Biochemist: Which surface of the target does the binder cover?

Structural biologist: A helical face, with neighbouring strand and loop residues, on a RelE/ParE family toxin from a type II toxin-antitoxin system of Pseudomonadota. The binder is a nanobody. All structures and binding effects here are inferred by computation, not observed.

Biochemist: The target sequence is: MPSVIVTQSARADLVRLREFLLEHSTQAANRFGRTLADVLDALAVNPRLGRPVESVVGLHRLVIPFGAAGYVLHYRYITDADGLFVLTIRHSREQGD

The starting nanobody is: EVQLVESGGGLVQAGGSLRLSCAASGFTISDDNTYWYRQAPGKEREWVAAIISKRLTYYADSVKGRFTISRDNSKNTVYLQMNSLKPEDTAVYYCNVYSRRSPYSSYSYWGQGTQVTVSS

The predicted pose of the binder on its target:
Amino acid sequence: MPSVIVTQSARADLVRLREFLLEHSTQAANRFGRTLADVLDALAVNPRLGRPVESVVGLHRLVIPFGAAGYVLHYRYITDADGLFVLTIRHSREQGD
Amino acid sequence: EVQLVESGGGLVQAGGSLRLSCAASGFTISDDNTYWYRQAPGKEREWVAAIISKRLTYYADSVKGRFTISRDNSKNTVYLQMNSLKPEDTAVYYCNVYSRRSPYSSYSYWGQGTQVTVSS
């Protein structure tokens, strides 16, 4: 199973998203954290869970439904090193898809 | 004892349906991530479907639209409904429950598998 590494960029995204959720609902912020942890576990089990982004080698895109909208996680899976790097996490409406 | 047991496999004609069950005893699945895999003779085991956390579901492209994963916590069981079966779906099907106890402690439970054979 690959090592799952949350990059500095993704960690900054998580802080911002969690702080936004906390301003609206502590319960939603806690659910987001638990859901994300479960998704990261799933990526360790199946690194190809997200869809490949053909324009960038190893880049994958995973939609995480959450409430009425969701989040889009971008990660890079490097098969030679058996490593998975979480690059960004953005609200789905911010990305347009 | 801790056990994860698949059932519901068998021989079916192409175009038919089967429902696989993955029943846990000795532990509670709850919202633990659960996966279905399959392995055909001479091939590597491939991922088929996942139910993540409470109700996030994901499918391999080869089965999307035909297979549905679900969970019934009152029966401590995860299911794989397989419709529109094709000969290439022939394989031993395994279920896997991944249980994380802490950031540093997790357990992975595997069943022994159930055979699905789809005749043309």

Numbering runs sequentially along each chain, without an antibody scheme. Could changing the binder's L to R at position 56 and R to T at position 100 give a tighter hold?

Structural biologist: No, a far looser one is predicted, with no reliable pose. In the starting design, L56 in CDR2 rests on target P65, and R100 in CDR3 forms salt bridges with target D38 and D41. Losing either could matter.

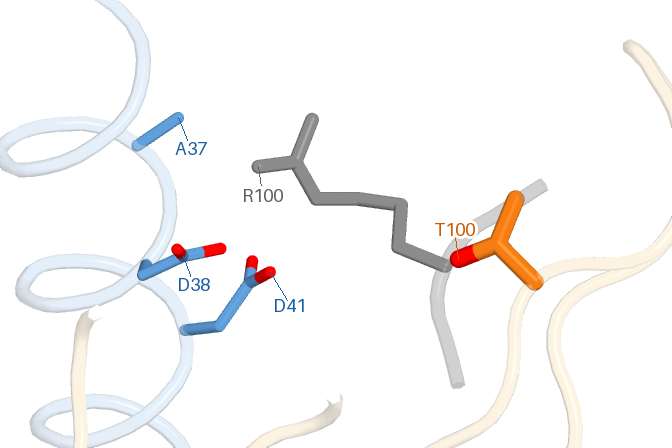
R to T at position 100, overlaid on the earlier pose near target A37, D38 and D41, with the old side chain gray, the new orange and target residues blue. The close-ups each come from a single predicted structure, whose polar contacts are dashed; only those that persist from model to model count as bonds in the text.

Biochemist: Are N to D at position 33 and Y to R at position 35 favourable?

Structural biologist: No, they are predicted to be very unfavourable, and the placement is uncertain. In CDR1, N33 hydrogen-bonds to the backbone of target D38, while Y35 covers target A42 and V45. An acid beside an acid and a charge on a nonpolar patch both seem poor matches.

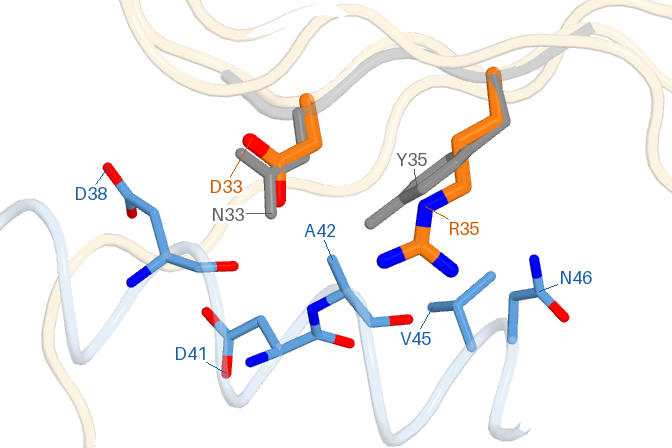
Y to R at position 35 and N to D at position 33, overlaid on the earlier pose near target D38, A42 and V45.

Biochemist: True or false: Y to S at position 35 with Y to F at position 58 strengthens binding.

Structural biologist: False; predicted binding gets much weaker, without a dependable pose. Y58 in CDR2 lies against target L49 and L62 and hydrogen-bonds to the backbone of V63. Phenylalanine lacks its hydroxyl, while serine removes the ring at 35.

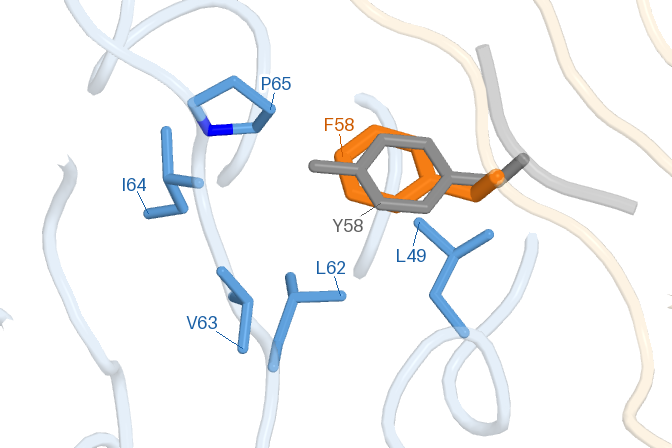
Y to F at position 58, beside target L49, L62 and V63.

Biochemist: Are Y to V at position 35 and Y to S at position 58 deleterious?

Structural biologist: Yes, severely so in the model, which finds no convincing arrangement. These small side chains probably cannot replace the tyrosines over target V45, L49 and L62.

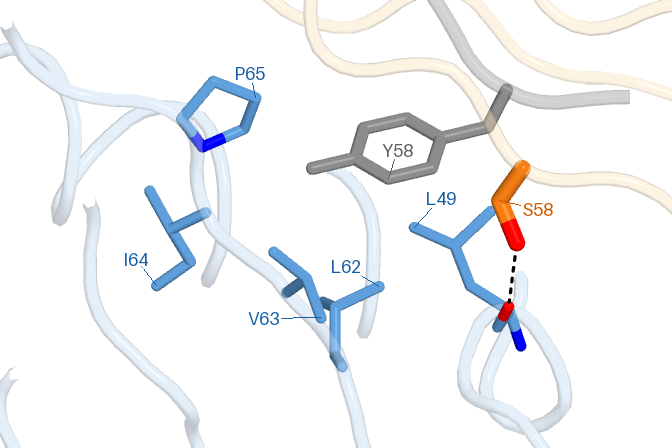
Y to S at position 58, beside target L49, L62 and V63.

Biochemist: Could Y to F at position 35 with R to V at position 100 tighten the hold?

Structural biologist: No, the predicted hold is looser. F35 still covers target A42 and V45 and adds N46, and binder Y98 reaches V45. But V100 only grazes target D41, so I suspect the missing salt bridges.

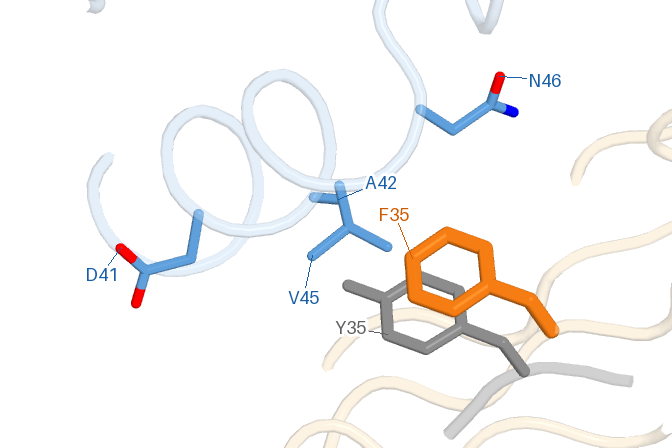
Y to F at position 35, beside target A42, V45 and N46.

Biochemist: Do L to P at position 56 and Y to N at position 98 favour binding?

Structural biologist: No, the prediction is strongly unfavourable, with no trustworthy pose. Proline may constrain the loop facing target P65, and asparagine removes the CDR3 ring lying against target D41.

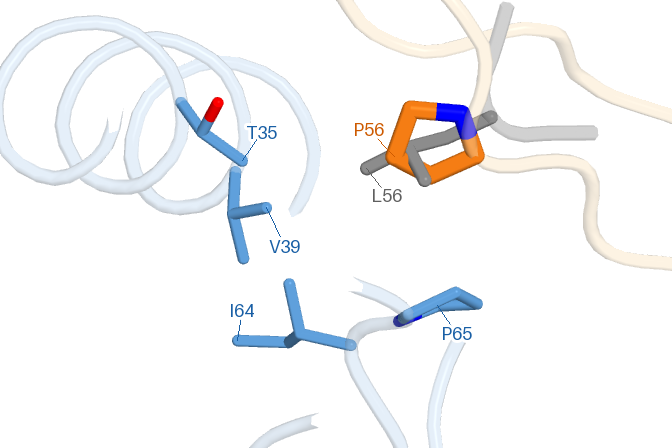
L to P at position 56, near target I64 and P65.

Biochemist: True or false: Y to R at position 58 with R to M at position 100 improves binding.

Structural biologist: False; computed binding is far weaker and the pose unresolved. This would put charge by the target's leucines while removing it from beside D38 and D41, plausibly a mismatch in both places.

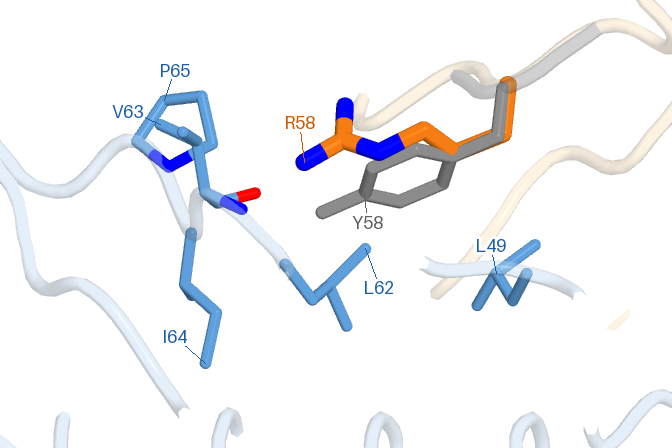
Y to R at position 58, overlaid on the earlier pose near target L49, L62 and V63.

Biochemist: Do N to H at position 33 and Y to L at position 58 harm binding?

Structural biologist: Yes, they are predicted to. H33 trades the backbone bond to target D38 for a bond to D41 and contact with D38, D41 and A42. L58 keeps the target leucines but loses the bond to V63. Elsewhere, binder Y35 bonds to the A42 backbone, Y98 shifts from D41 to M1 and V45, and I52 loses V39. The new contacts apparently fail to compensate.

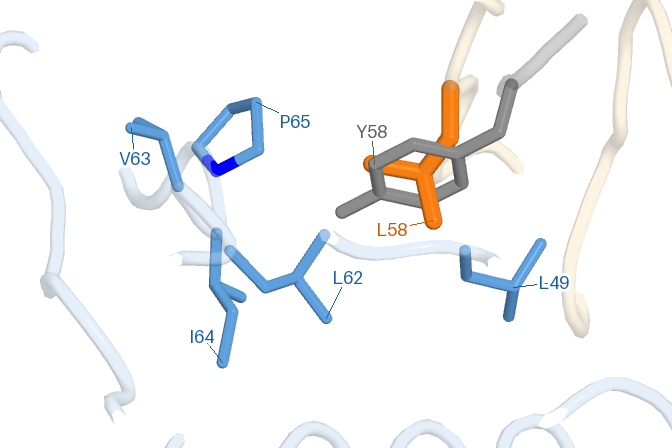
Y to L at position 58, beside target L49, L62 and V63.

Biochemist: Might S to A at position 53 with Y to L at position 98 give a firmer hold?

Structural biologist: No, the modelled hold loosens. S53 in CDR2 hydrogen-bonds to target D38, whereas alanine just brushes T35 and D38. L98 still meets target D41, making the lost hydroxyl a reasonable suspect, though this trial does not isolate it.

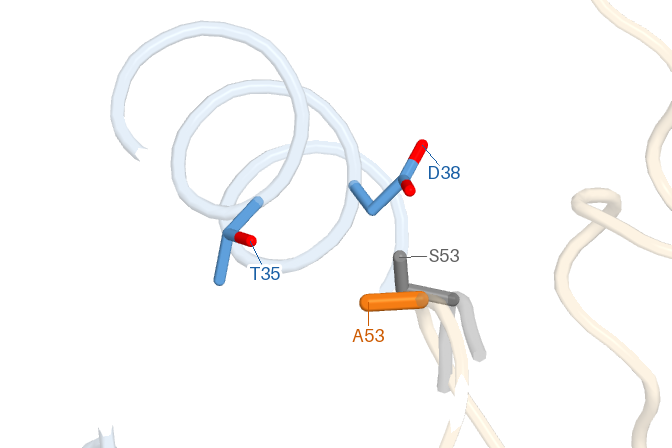
S to A at position 53, near target T35 and D38.

Biochemist: Is Y to L at position 35 with L to A at position 56 favourable?

Structural biologist: No, it is computed to be very unfavourable, with no settled placement. Both side chains shrink, probably leaving target A42, V45 and P65 less well covered.

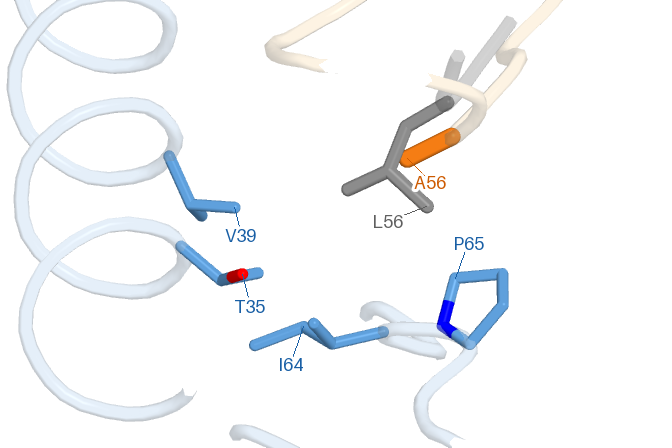
L to A at position 56, near target I64 and P65.

Biochemist: True or false: L to I at position 56 strengthens binding.

Structural biologist: True, predicted binding improves, and this becomes the working design. Isoleucine rests on target P65 just as leucine does. Its earlier branching may fit better, but the contacts do not explain the gain.

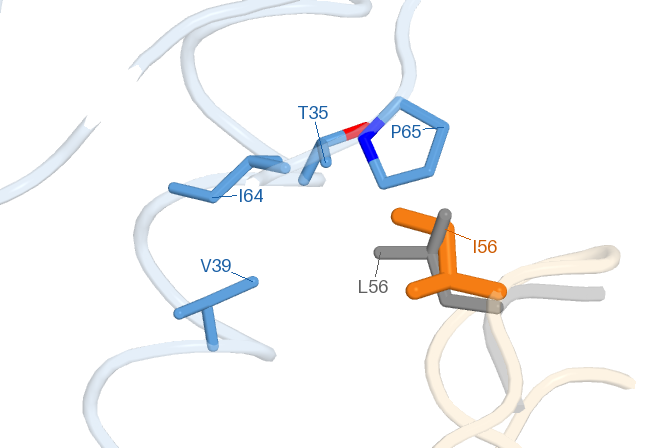
L to I at position 56, near target I64 and P65.

Biochemist: Is Y to D at position 98 deleterious?

Structural biologist: Yes, greatly so in the prediction. The binder adopts a different pose, with D98 against target R51 instead of D41. Repulsion from D41 could explain the move.

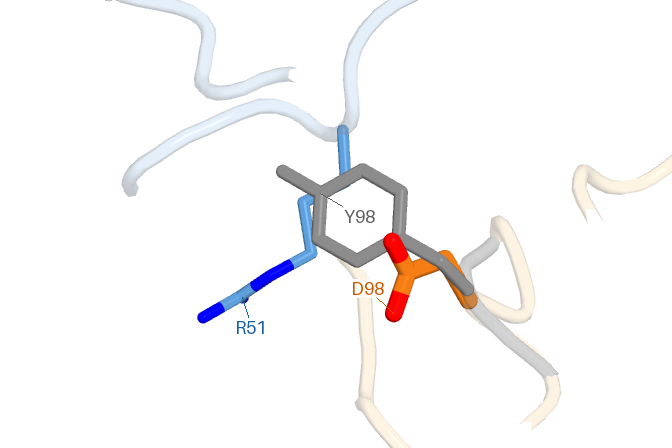
Y to D at position 98, with the earlier binder overlaid on the variant's pose near target R51.

Biochemist: Could I to T at position 52 with R to H at position 100 tighten the hold?

Structural biologist: No, a far looser hold is expected, and no pose is credible. I52 in CDR2 sits against target D38, V39 and A42, and threonine is smaller and more polar. Mostly neutral histidine is also unlikely to replace the working design's salt bridge from R100 to target D41.

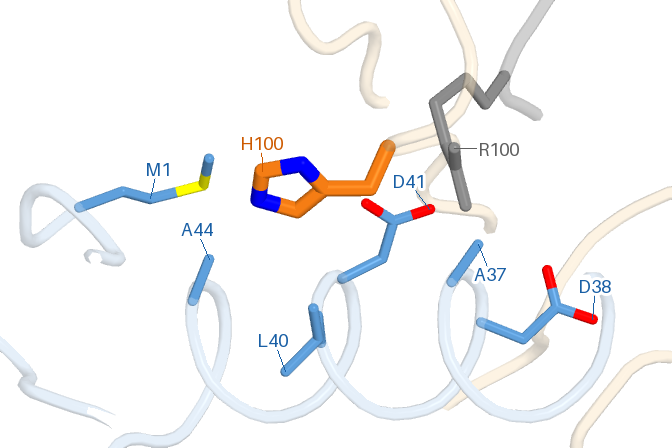
R to H at position 100, overlaid on the earlier pose near target D38 and D41.

Biochemist: Are Y to L at position 35 and R to Y at position 100 favourable?

Structural biologist: No, markedly unfavourable in the model. L35 leaves target A42 and V45 for N46, and Y100 swaps the D41 salt bridge for contact with M1 and V45. Binder R101 pairs with target D38, apparently without making up the loss.

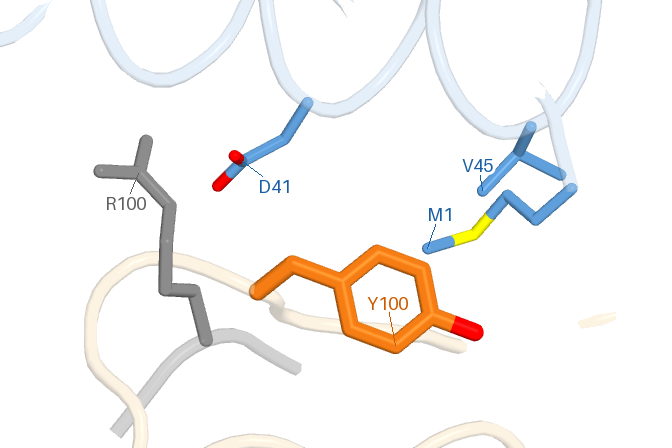
R to Y at position 100, with the earlier binder overlaid on the variant's pose near target M1, D41 and V45.

Biochemist: True or false: Y to R at position 98 with S to A at position 106 strengthens binding.

Structural biologist: True, computed binding improves, and both changes join I56 in the working design. Where tyrosine only lies against target D41, arginine forms a salt bridge and also touches V45. Position 106 in CDR3 makes no lasting contact either way, so arginine is the likelier contributor, although it is not tested alone.

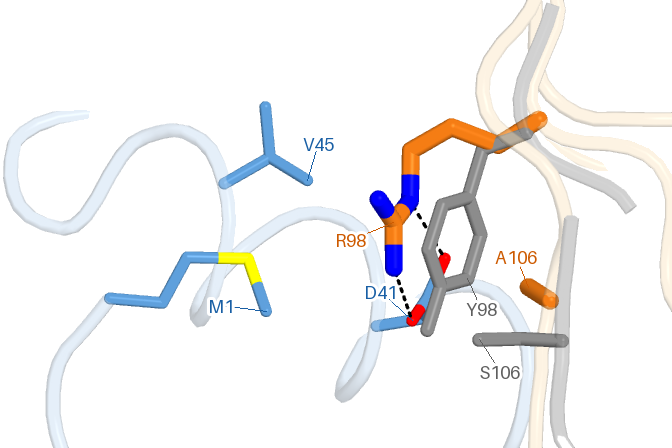
Y to R at position 98 and S to A at position 106, with target M1, D41 and V45.

Biochemist: Are D to Y at position 32 and R to K at position 101 deleterious?

Structural biologist: Yes, heavily so by prediction. Neither position, in CDR1 and CDR3 respectively, steadily touches the target before or after. Binder R98 gains target M1, but S53 loses its hydrogen bond to target D38, suggesting an indirect effect on the loops.

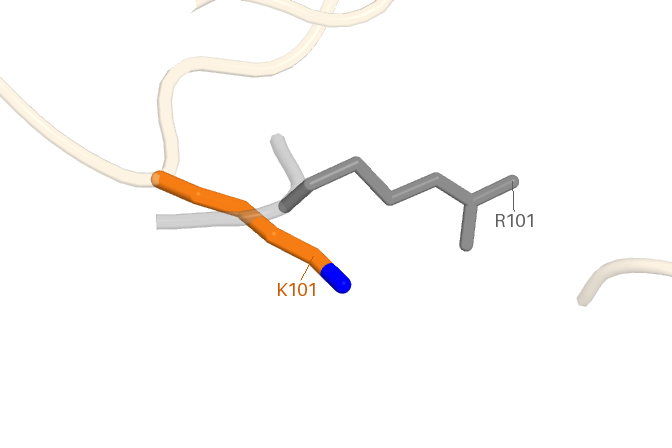
R to K at position 101, with no target residue close enough to draw.

Biochemist: Could R to D at position 55 with S to I at position 105 give a tighter hold?

Structural biologist: Yes, a tighter hold is predicted, and the working design takes both. These CDR2 and CDR3 positions make no steady target contact in either form. Binder R100 now leans on target A37, but the cause of the gain remains unclear.

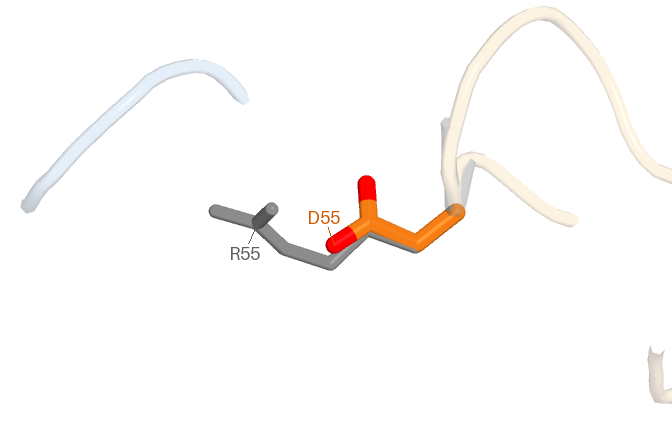
R to D at position 55, with no target residue close enough to draw.

Biochemist: Is Y to L at position 35 with R to T at position 100 favourable?

Structural biologist: No, the model finds it unfavourable. L35 keeps target V45 but loses A42. T100 still touches target D41 but gives up A37 and the salt bridge R100 now makes with D38. Binder N33 gains a bond to D41, while R101 approaches target R34, which may add repulsion.

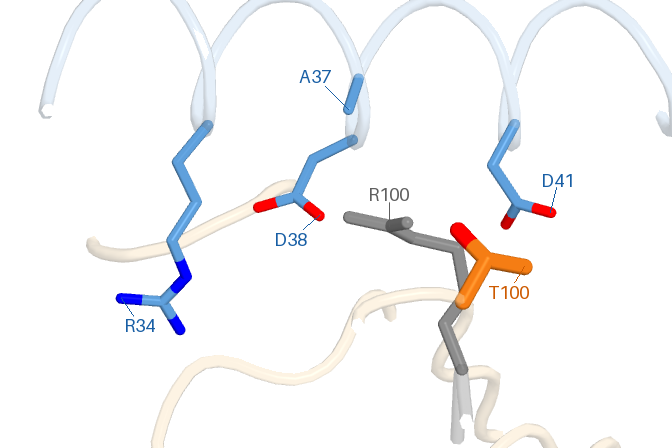
R to T at position 100, near target R34, A37, D38 and D41.

Biochemist: True or false: N to R at position 33 with R to V at position 100 improves binding.

Structural biologist: False; predicted binding is much weaker, with no reliable pose. Arginine may be too bulky where N33 meets the backbone of target D38, and valine cannot pair with that acid.

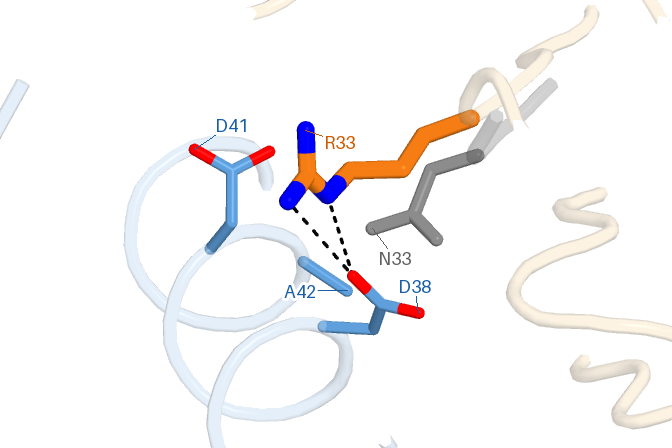
N to R at position 33, near target D38, D41 and A42.

Biochemist: Which design comes out best overall?

Structural biologist: The one carrying R to D at position 55, L to I at position 56, Y to R at position 98, S to I at position 105 and S to A at position 106. It is predicted to bind far better than the start, with a confidently modelled interface.

Its sequence is: EVQLVESGGGLVQAGGSLRLSCAASGFTISDDNTYWYRQAPGKEREWVAAIISKDITYYADSVKGRFTISRDNSKNTVYLQMNSLKPEDTAVYYCNVRSRRSPYIAYSYWGQGTQVTVSS

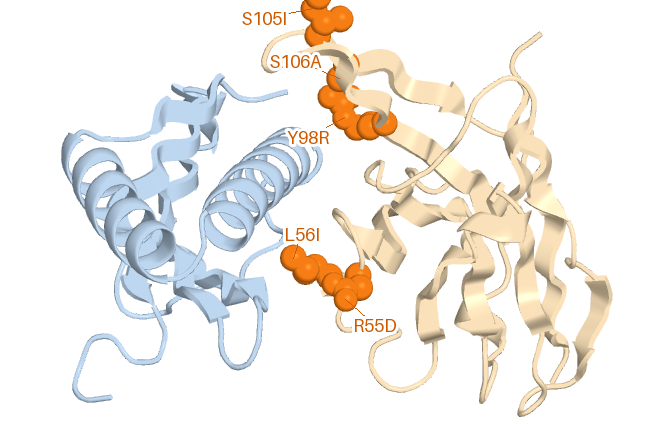
The whole final complex, with the target pale blue, the binder pale orange and side chains that differ from the start as orange spheres.

Biochemist: What does this target want from a binder?

Structural biologist: The predictions favour positive and polar groups at its helical acids: binder R98 pairing with target D41, R100 with D38, and hydrogen bonds from S53 to D38 and from N33 to its backbone. Around these, they favour broad nonpolar cover: binder Y35 on target A42 and V45, I52 on V39 and A42, I56 on P65, and Y58 on L49 and L62, bonded to the V63 backbone. Framework W47 covers target N46 and L49, though no trial changes it.

They argue against an acid at binder position 98, and against replacing R100 or the tyrosines at 35 and 58, although those replacements always come paired with another change. Positions outside the contact surface also need care, since changes there can move predicted binding in either direction.